The target was acylphosphatase from Tephritidae: MSVELPKPRVKKVELYACEFEISARVPRELFNQFLENEINELGIRGWAQEIDDGCIKGRLEGEISKMDKLKAVLRNSPQFGSKIIGTVFGELRKIQKYTGIKFEIIC

The starting binder was a nanobody, numbered sequentially along its chain: EVQLVESGGGLVQPGGSLTLSCAASGFGTKLYISAWYRQAPGKKRELVAYIEVGGPPLYMKSVKGRFTISRDNAKNSVYLQMNSLRAEDTAVYYCAAAPENGTRFYWGQGTLVTVSS

Folding the sequences together gives this model.
């Protein structure tokens, strides 16, 4: 009589996308590296582009829990604090797969 | 117009030390944040270290513990002390600075650091 071992379950990850905008009064060359590092460290993917001085707009793809962590990082940043003057996150839309392999700010 | 002039680059052996200096001149505004960036051939420019008035210095992970950024407010100068240099530190090093609430750095022309035996 053989004992059937339970097969490991592959946990399905639900992915979402949203647009976002961030305004900061920090040199963009410094802020962009901060933002790329934080977003990539969370495993969020996507892209952003500068739209005017101090403002970045783009798209995020990832798990809702990771996006919530990003929002907390931006709200509570000890490095930049009140210099992050605005954040806007658009409607979440469910997606089936990532469209890229990382987050990048496109110059 | 603000001008930033780097100096102190050169050829140094692995394990050696070098001090980079950046002199700021032509101020109409107080500079609040200063940084060092570097760019190796074929790579994107990357932040090495930065410091703002009243704040602690911050470093990229690969240089933390080996490099030290400091300011001399009386001379409007910023320095990068580089110790325990490695071949991968070879790059053109750029000084950058901005006034409070500035959204763009002013940049120097760069100084070459070569770490080679």

All structures and binding outcomes described here were predicted by computation, and none was measured in an assay.

## Step 1: E52N+P56L+L58Y

The E52N+P56L+L58Y variant was evaluated, and the predicted effect was beneficial. In the binder's CDR2, Glu52 had formed a salt bridge with target Lys83, whereas Asn52 hydrogen-bonded to the backbone of target Pro78 and Gln79. Leu56 packed against those same residues, where proline had made no stable contact. Tyr58 only grazed target Asn37 and Gln79, although leucine had rested against the latter. No single substitution could be credited, and all three entered the parent sequence.

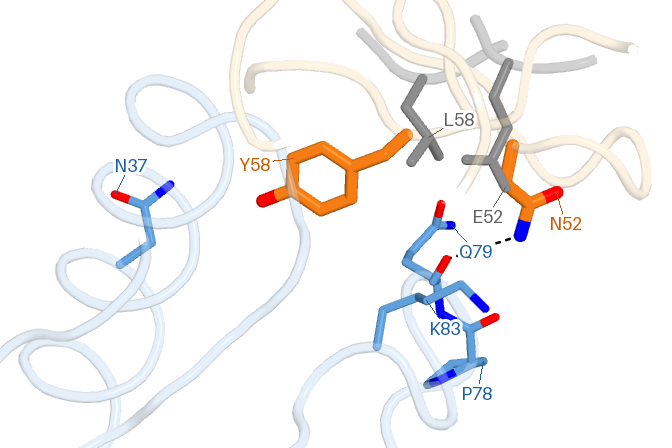
E52N and L58Y are shown with target Asn37, Pro78, Gln79 and Lys83, with old side chains gray, new ones orange and target residues blue. Throughout, dashed lines are the polar contacts of just the one model drawn; only those that persist from model to model count as bonds in the text.

## Step 2: Y50F

All told, the Y50F variant was predicted to bind more strongly than the parent sequence. The CDR2 ring kept its contacts with target Leu30, Gln79 and Phe80 and added Phe34, while binder Tyr58 settled against target Phe34 and Glu38. A hydroxyl at the ring's tip may have fitted poorly in this largely nonpolar patch. Phe50 was carried forward.

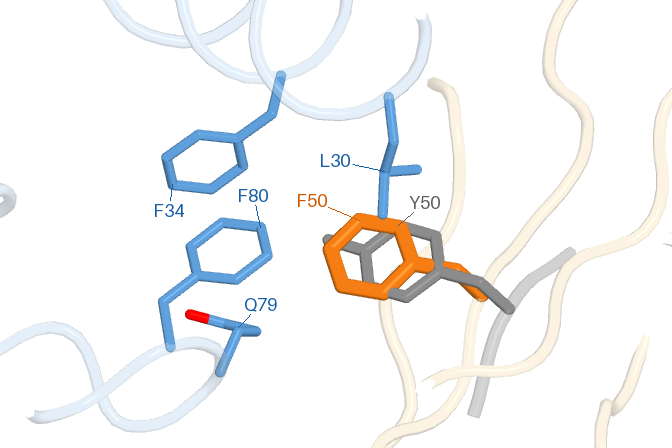
Y50F is shown with target Leu30, Phe34, Gln79 and Phe80.

## Step 3: Y32L+F50R+G102I

What Y32L+F50R+G102I did to predicted binding was reduce it sharply. The binder could no longer be placed reliably on the target, so no new contacts could be read. Burying a charged Arg50 beside target Leu30, Phe34 and Phe80 was a plausible cause, but the CDR1 and CDR3 substitutions could also have contributed. The variant was discarded.

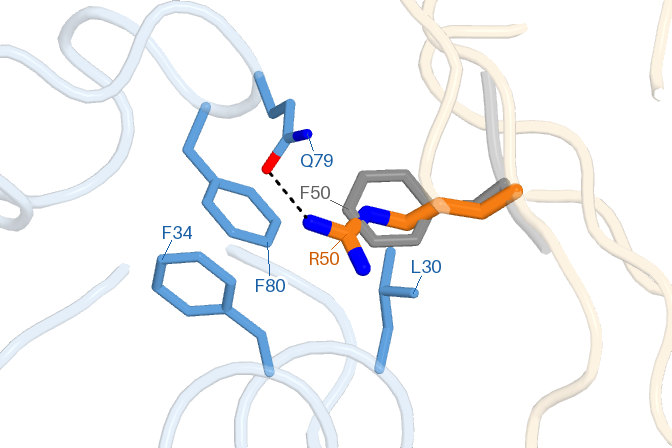
F50R is shown with target Leu30, Phe34, Gln79 and Phe80.

## Step 4: P57L+G102S

For P57L+G102S, the computed verdict was detrimental. Leu57 lost proline's light contact with target Gln79, and Ser102 in CDR3, like glycine, only brushed the target. Binder Phe50 and Tyr58 both left target Phe34, and Asn52 lost its hydrogen bond to target Pro78. Removing the rigid proline may have unsettled CDR2, although that substitution was not isolated. Neither was kept.

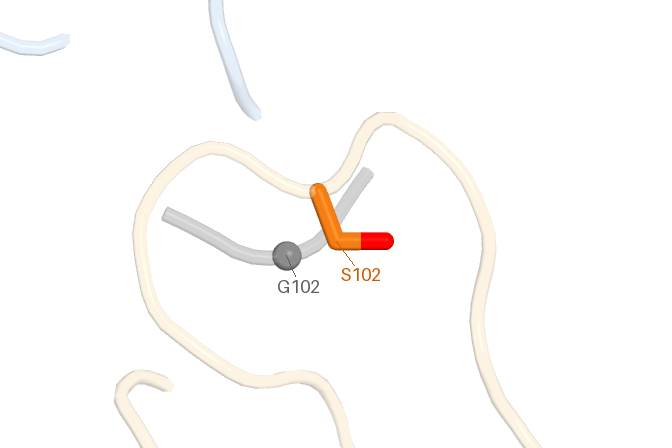
G102S is shown, with no target residue near enough to draw.

## Step 5: F50Y+R104T+F105L

Overall, the F50Y+R104T+F105L variant was expected to bind more weakly. Tyr50 restored the less favorable hydroxyl and lost target Phe34, while Thr104 made no lasting contact. In CDR3, Phe105 had spanned target Pro27 and Leu30, but the smaller Leu105 reached only Pro27. Thinner nonpolar packing probably contributed, and the parent sequence stood.

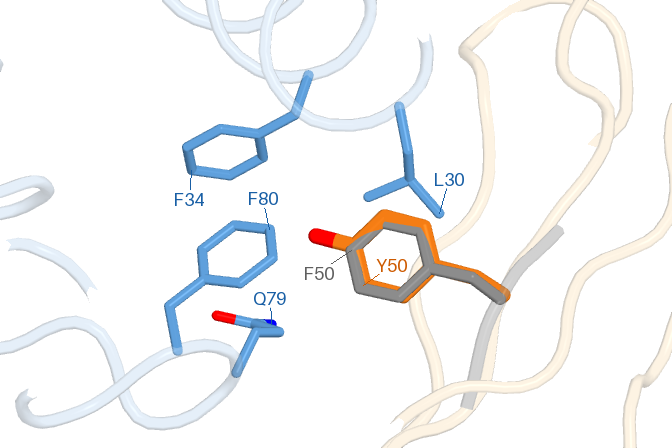
F50Y is shown with target Leu30, Phe34, Gln79 and Phe80.

## Step 6: F50M+E100R+R104Y

Relative to the parent sequence, F50M+E100R+R104Y reduced modelled binding. Binder Glu100 had formed a salt bridge with target Lys83, and Arg100 put a positive charge beside that lysine instead. Met50 lost target Phe34, while Tyr104 gained packing against target Arg28. Charge repulsion was a likely, though unisolated, cause, and the set was dropped.

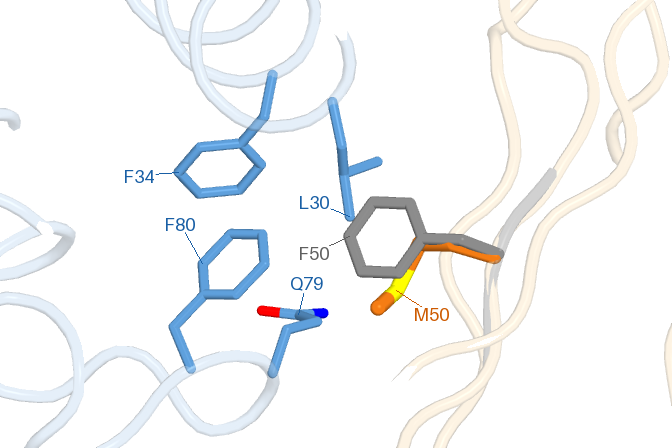
F50M is shown with target Leu30, Phe34, Gln79 and Phe80.

## Step 7: Y32Q+R104N

The Y32Q+R104N variant was assessed, and the predicted effect was detrimental. Gln32 in CDR1 lay against target Lys83 as tyrosine had, and Asn104 skimmed target Pro27 as arginine had. The contacts did not explain the decline, and neither substitution was retained.

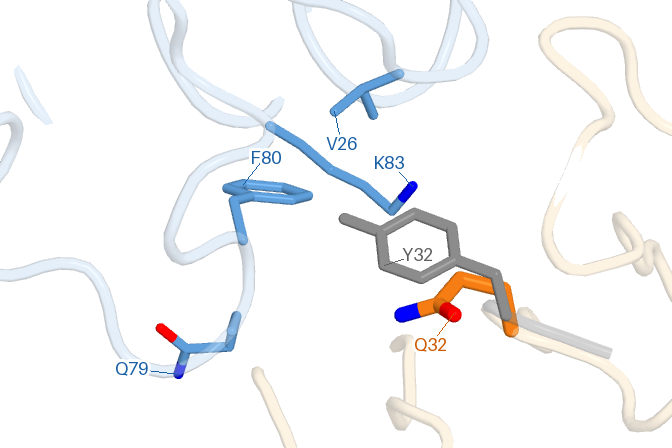
Y32Q is shown with target Val26, Gln79, Phe80 and Lys83.

## Step 8: F50Y+G102Q+T103I

All told, the F50Y+G102Q+T103I variant was computed to bind more weakly. Ile103 kept threonine's contact with target Arg25, reached Asp53 and made a backbone hydrogen bond with Arg28, while binder Gln102 stayed peripheral. However, Tyr50 lost target Phe34, and Tyr58 lost its packing against target Phe34 and Glu38. Reversing step 2 apparently outweighed any gain in CDR3, and the parent sequence remained.

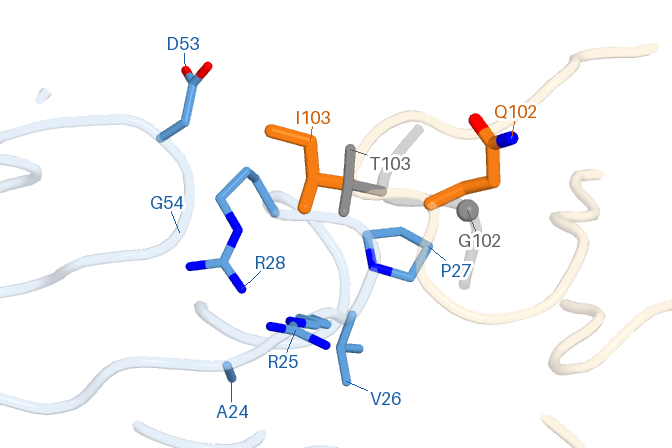
T103I and G102Q are shown with target Arg25, Val26, Pro27, Arg28 and Asp53.

## Step 9: R104L

What R104L did to predicted binding was essentially nothing. Leucine, like arginine, only grazed target Pro27, suggesting that the charge at this position contributed little. Binder Thr103 gained a backbone hydrogen bond with target Arg28 to no evident benefit, and the substitution was not adopted.

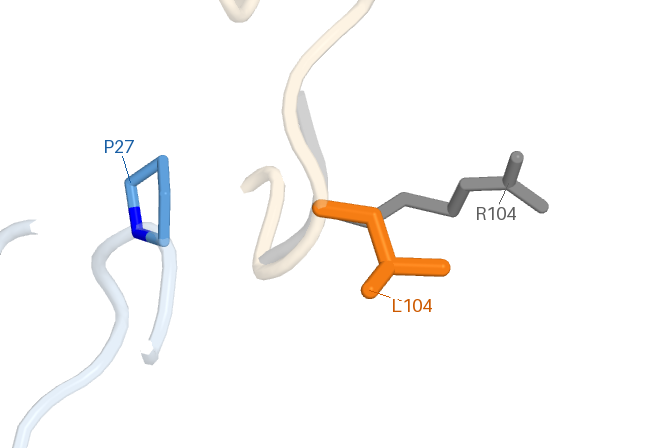
R104L is shown with target Pro27.

## Step 10: F50S

For F50S, the computed effect was inconsequential. Ser50 kept target Leu30 but gave up Phe34, Gln79 and Phe80, while the backbone of binder Pro57 gained a hydrogen bond to target Gln79. The contacts did not readily explain this tolerance, which suggested that step 2 owed more to removing tyrosine's far-reaching hydroxyl than to extra ring packing. Phe50 stayed.

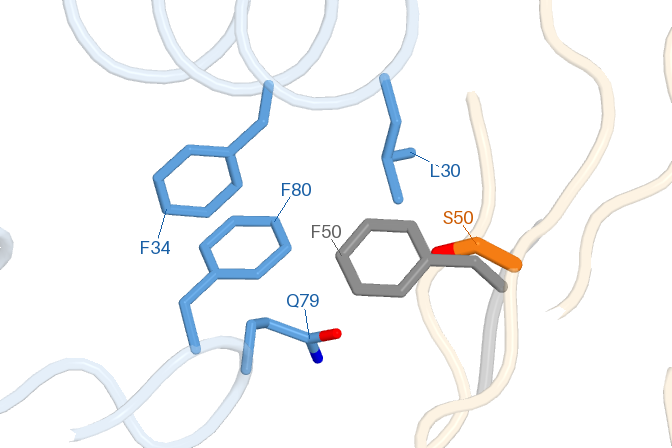
F50S is shown with target Leu30, Phe34, Gln79 and Phe80.

## Step 11: Y32P

On balance, the Y32P variant was predicted to bind about as well as the parent sequence. Pro32 lost tyrosine's packing against target Lys83, and binder Asn101 lost its hydrogen bond to that lysine. Both contacts seemed dispensable, but Tyr32 was kept.

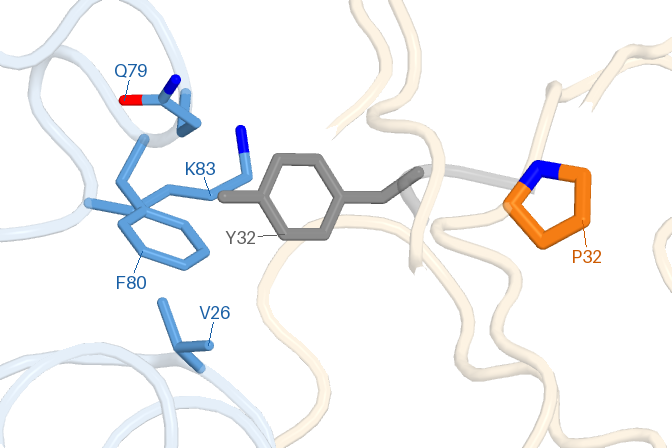
Y32P is shown with target Val26, Gln79, Phe80 and Lys83.

## Step 12: L31P

Relative to the parent sequence, L31P left modelled binding essentially unchanged. Neither residue at this CDR1 position engaged the target steadily. Contacts with target Lys83 were lost elsewhere, perhaps offset by new framework contacts with target Glu29 and Gln33. Leu31 remained.

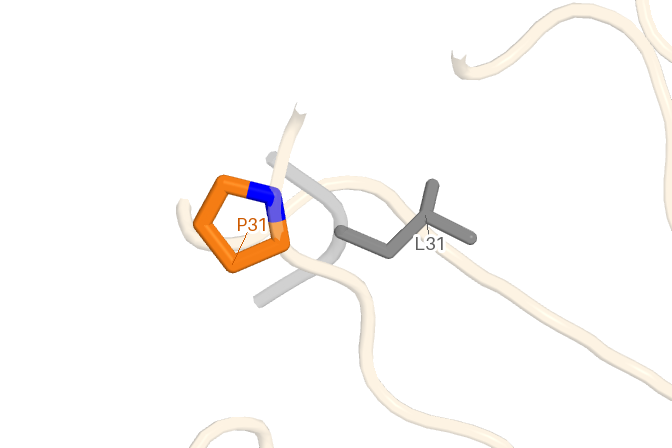
L31P is shown, with no target residue near enough to draw.

## Step 13: G102D+R104W

The G102D+R104W variant was evaluated, and the predicted effect was negligible. Asp102 brushed target Arg25, Val26 and Pro27, and Trp104 brushed Pro27, as lightly as the residues they replaced. These positions apparently sat too far out for the new charge and bulk to matter, and the pair was not carried forward.

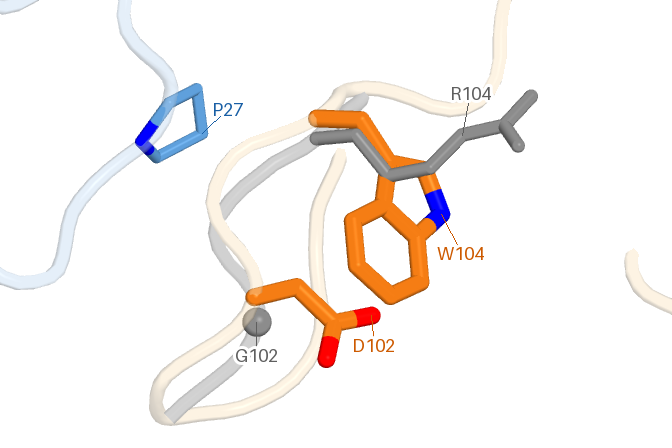
G102D and R104W are shown with target Pro27.

## Step 14: Y58L

All told, the Y58L variant was expected to bind more weakly. Leu58 still touched target Phe34 and Gln79 but could not reproduce tyrosine's hydrogen bonds to target Asn37 and Glu38. Binder Phe50 and Leu56 also lost some packing. A purely aliphatic side chain seemed ill suited to this partly polar stretch of helix, and Tyr58 was retained.

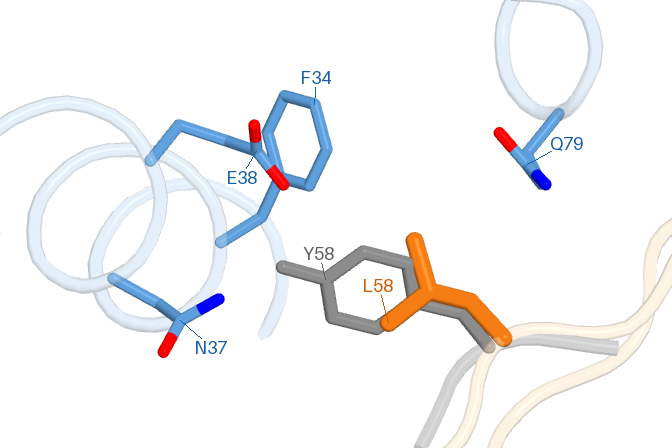
Y58L is shown with target Phe34, Asn37, Glu38 and Gln79.

## Step 15: F50N+Y58H+R104V

What F50N+Y58H+R104V did to computed binding was very little. Asn50 retained only target Leu30, His58 retained only target Gln79, and Val104 remained marginal. New CDR3 contacts with target Arg25, Arg28 and Lys83 may have compensated. The hydrogen bonds of Tyr58 thus appeared dispensable in this combination, but the parent sequence stood.

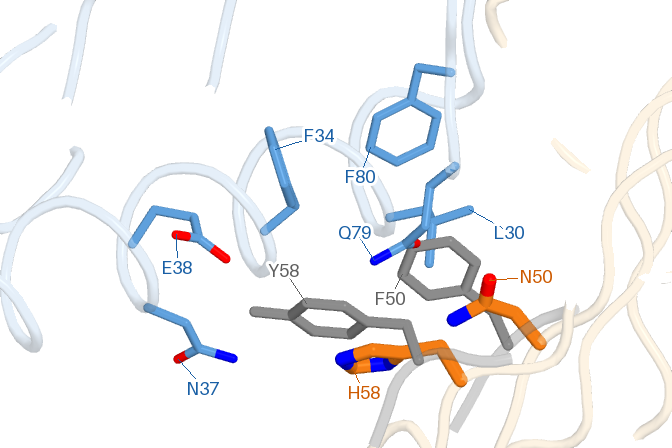
F50N and Y58H are shown with target Leu30, Phe34, Asn37, Glu38, Gln79 and Phe80.

## Step 16: I33F+N101D

For I33F+N101D, the predicted verdict was beneficial. In CDR1, Ile33 had touched only target Leu30, whereas the larger Phe33 also reached Val26, Pro27 and Phe80. In CDR3, Asp101 turned asparagine's hydrogen bond with target Lys83 into a salt bridge. Fuller nonpolar packing, charge pairing or both could explain the gain, which came although binder Phe50 lost target Phe34. Both substitutions were kept.

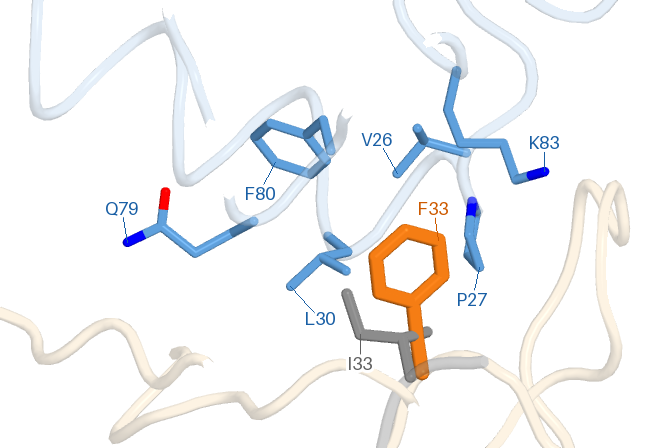
I33F is shown with target Val26, Pro27, Leu30, Gln79, Phe80 and Lys83.

## What the predictions favored

The best design combined I33F+Y50F+E52N+P56L+L58Y+N101D and was predicted to bind far better than the starting nanobody, with a confidently modelled interface.

Its sequence was: EVQLVESGGGLVQPGGSLTLSCAASGFGTKLYFSAWYRQAPGKKRELVAFINVGGLPYYMKSVKGRFTISRDNAKNSVYLQMNSLRAEDTAVYYCAAAPEDGTRFYWGQGTLVTVSS

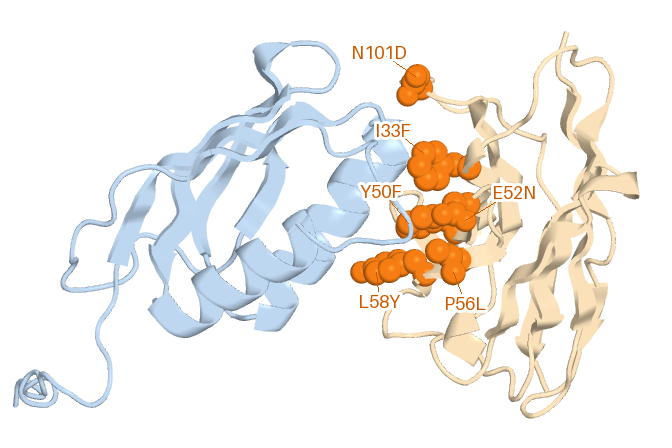
The final complex is shown with the target pale blue, the binder pale orange and side chains that differ from the start as orange spheres.

The predictions favored a binder that covered the target's nonpolar patch around Pro27, Leu30 and Phe80 with hydrophobic side chains, here Phe33, Leu47, Phe50 and Phe105. Around this core, binder Asn52 and Leu56 offered an amide and a nonpolar surface to the target's Pro78–Gln79 loop, and Tyr58 offered a ring and a hydroxyl to the helix bearing Phe34, Asn37 and Glu38. Acidic residues at binder positions 100 and 101 paired with target Lys83. Framework Tyr37 and Trp107 met target Glu29, and Lys61 paired with target Glu41, although these were never varied.

The predictions disfavored tyrosine at binder position 50, where serine was tolerated, and leucine at 58. With less certainty, because they appeared only in combinations, they also argued against arginine at 50 or 100 and against replacing Pro57 or Phe105 with leucine. Substitutions at binder positions 31, 32, 102 and 104 offered no predicted gain.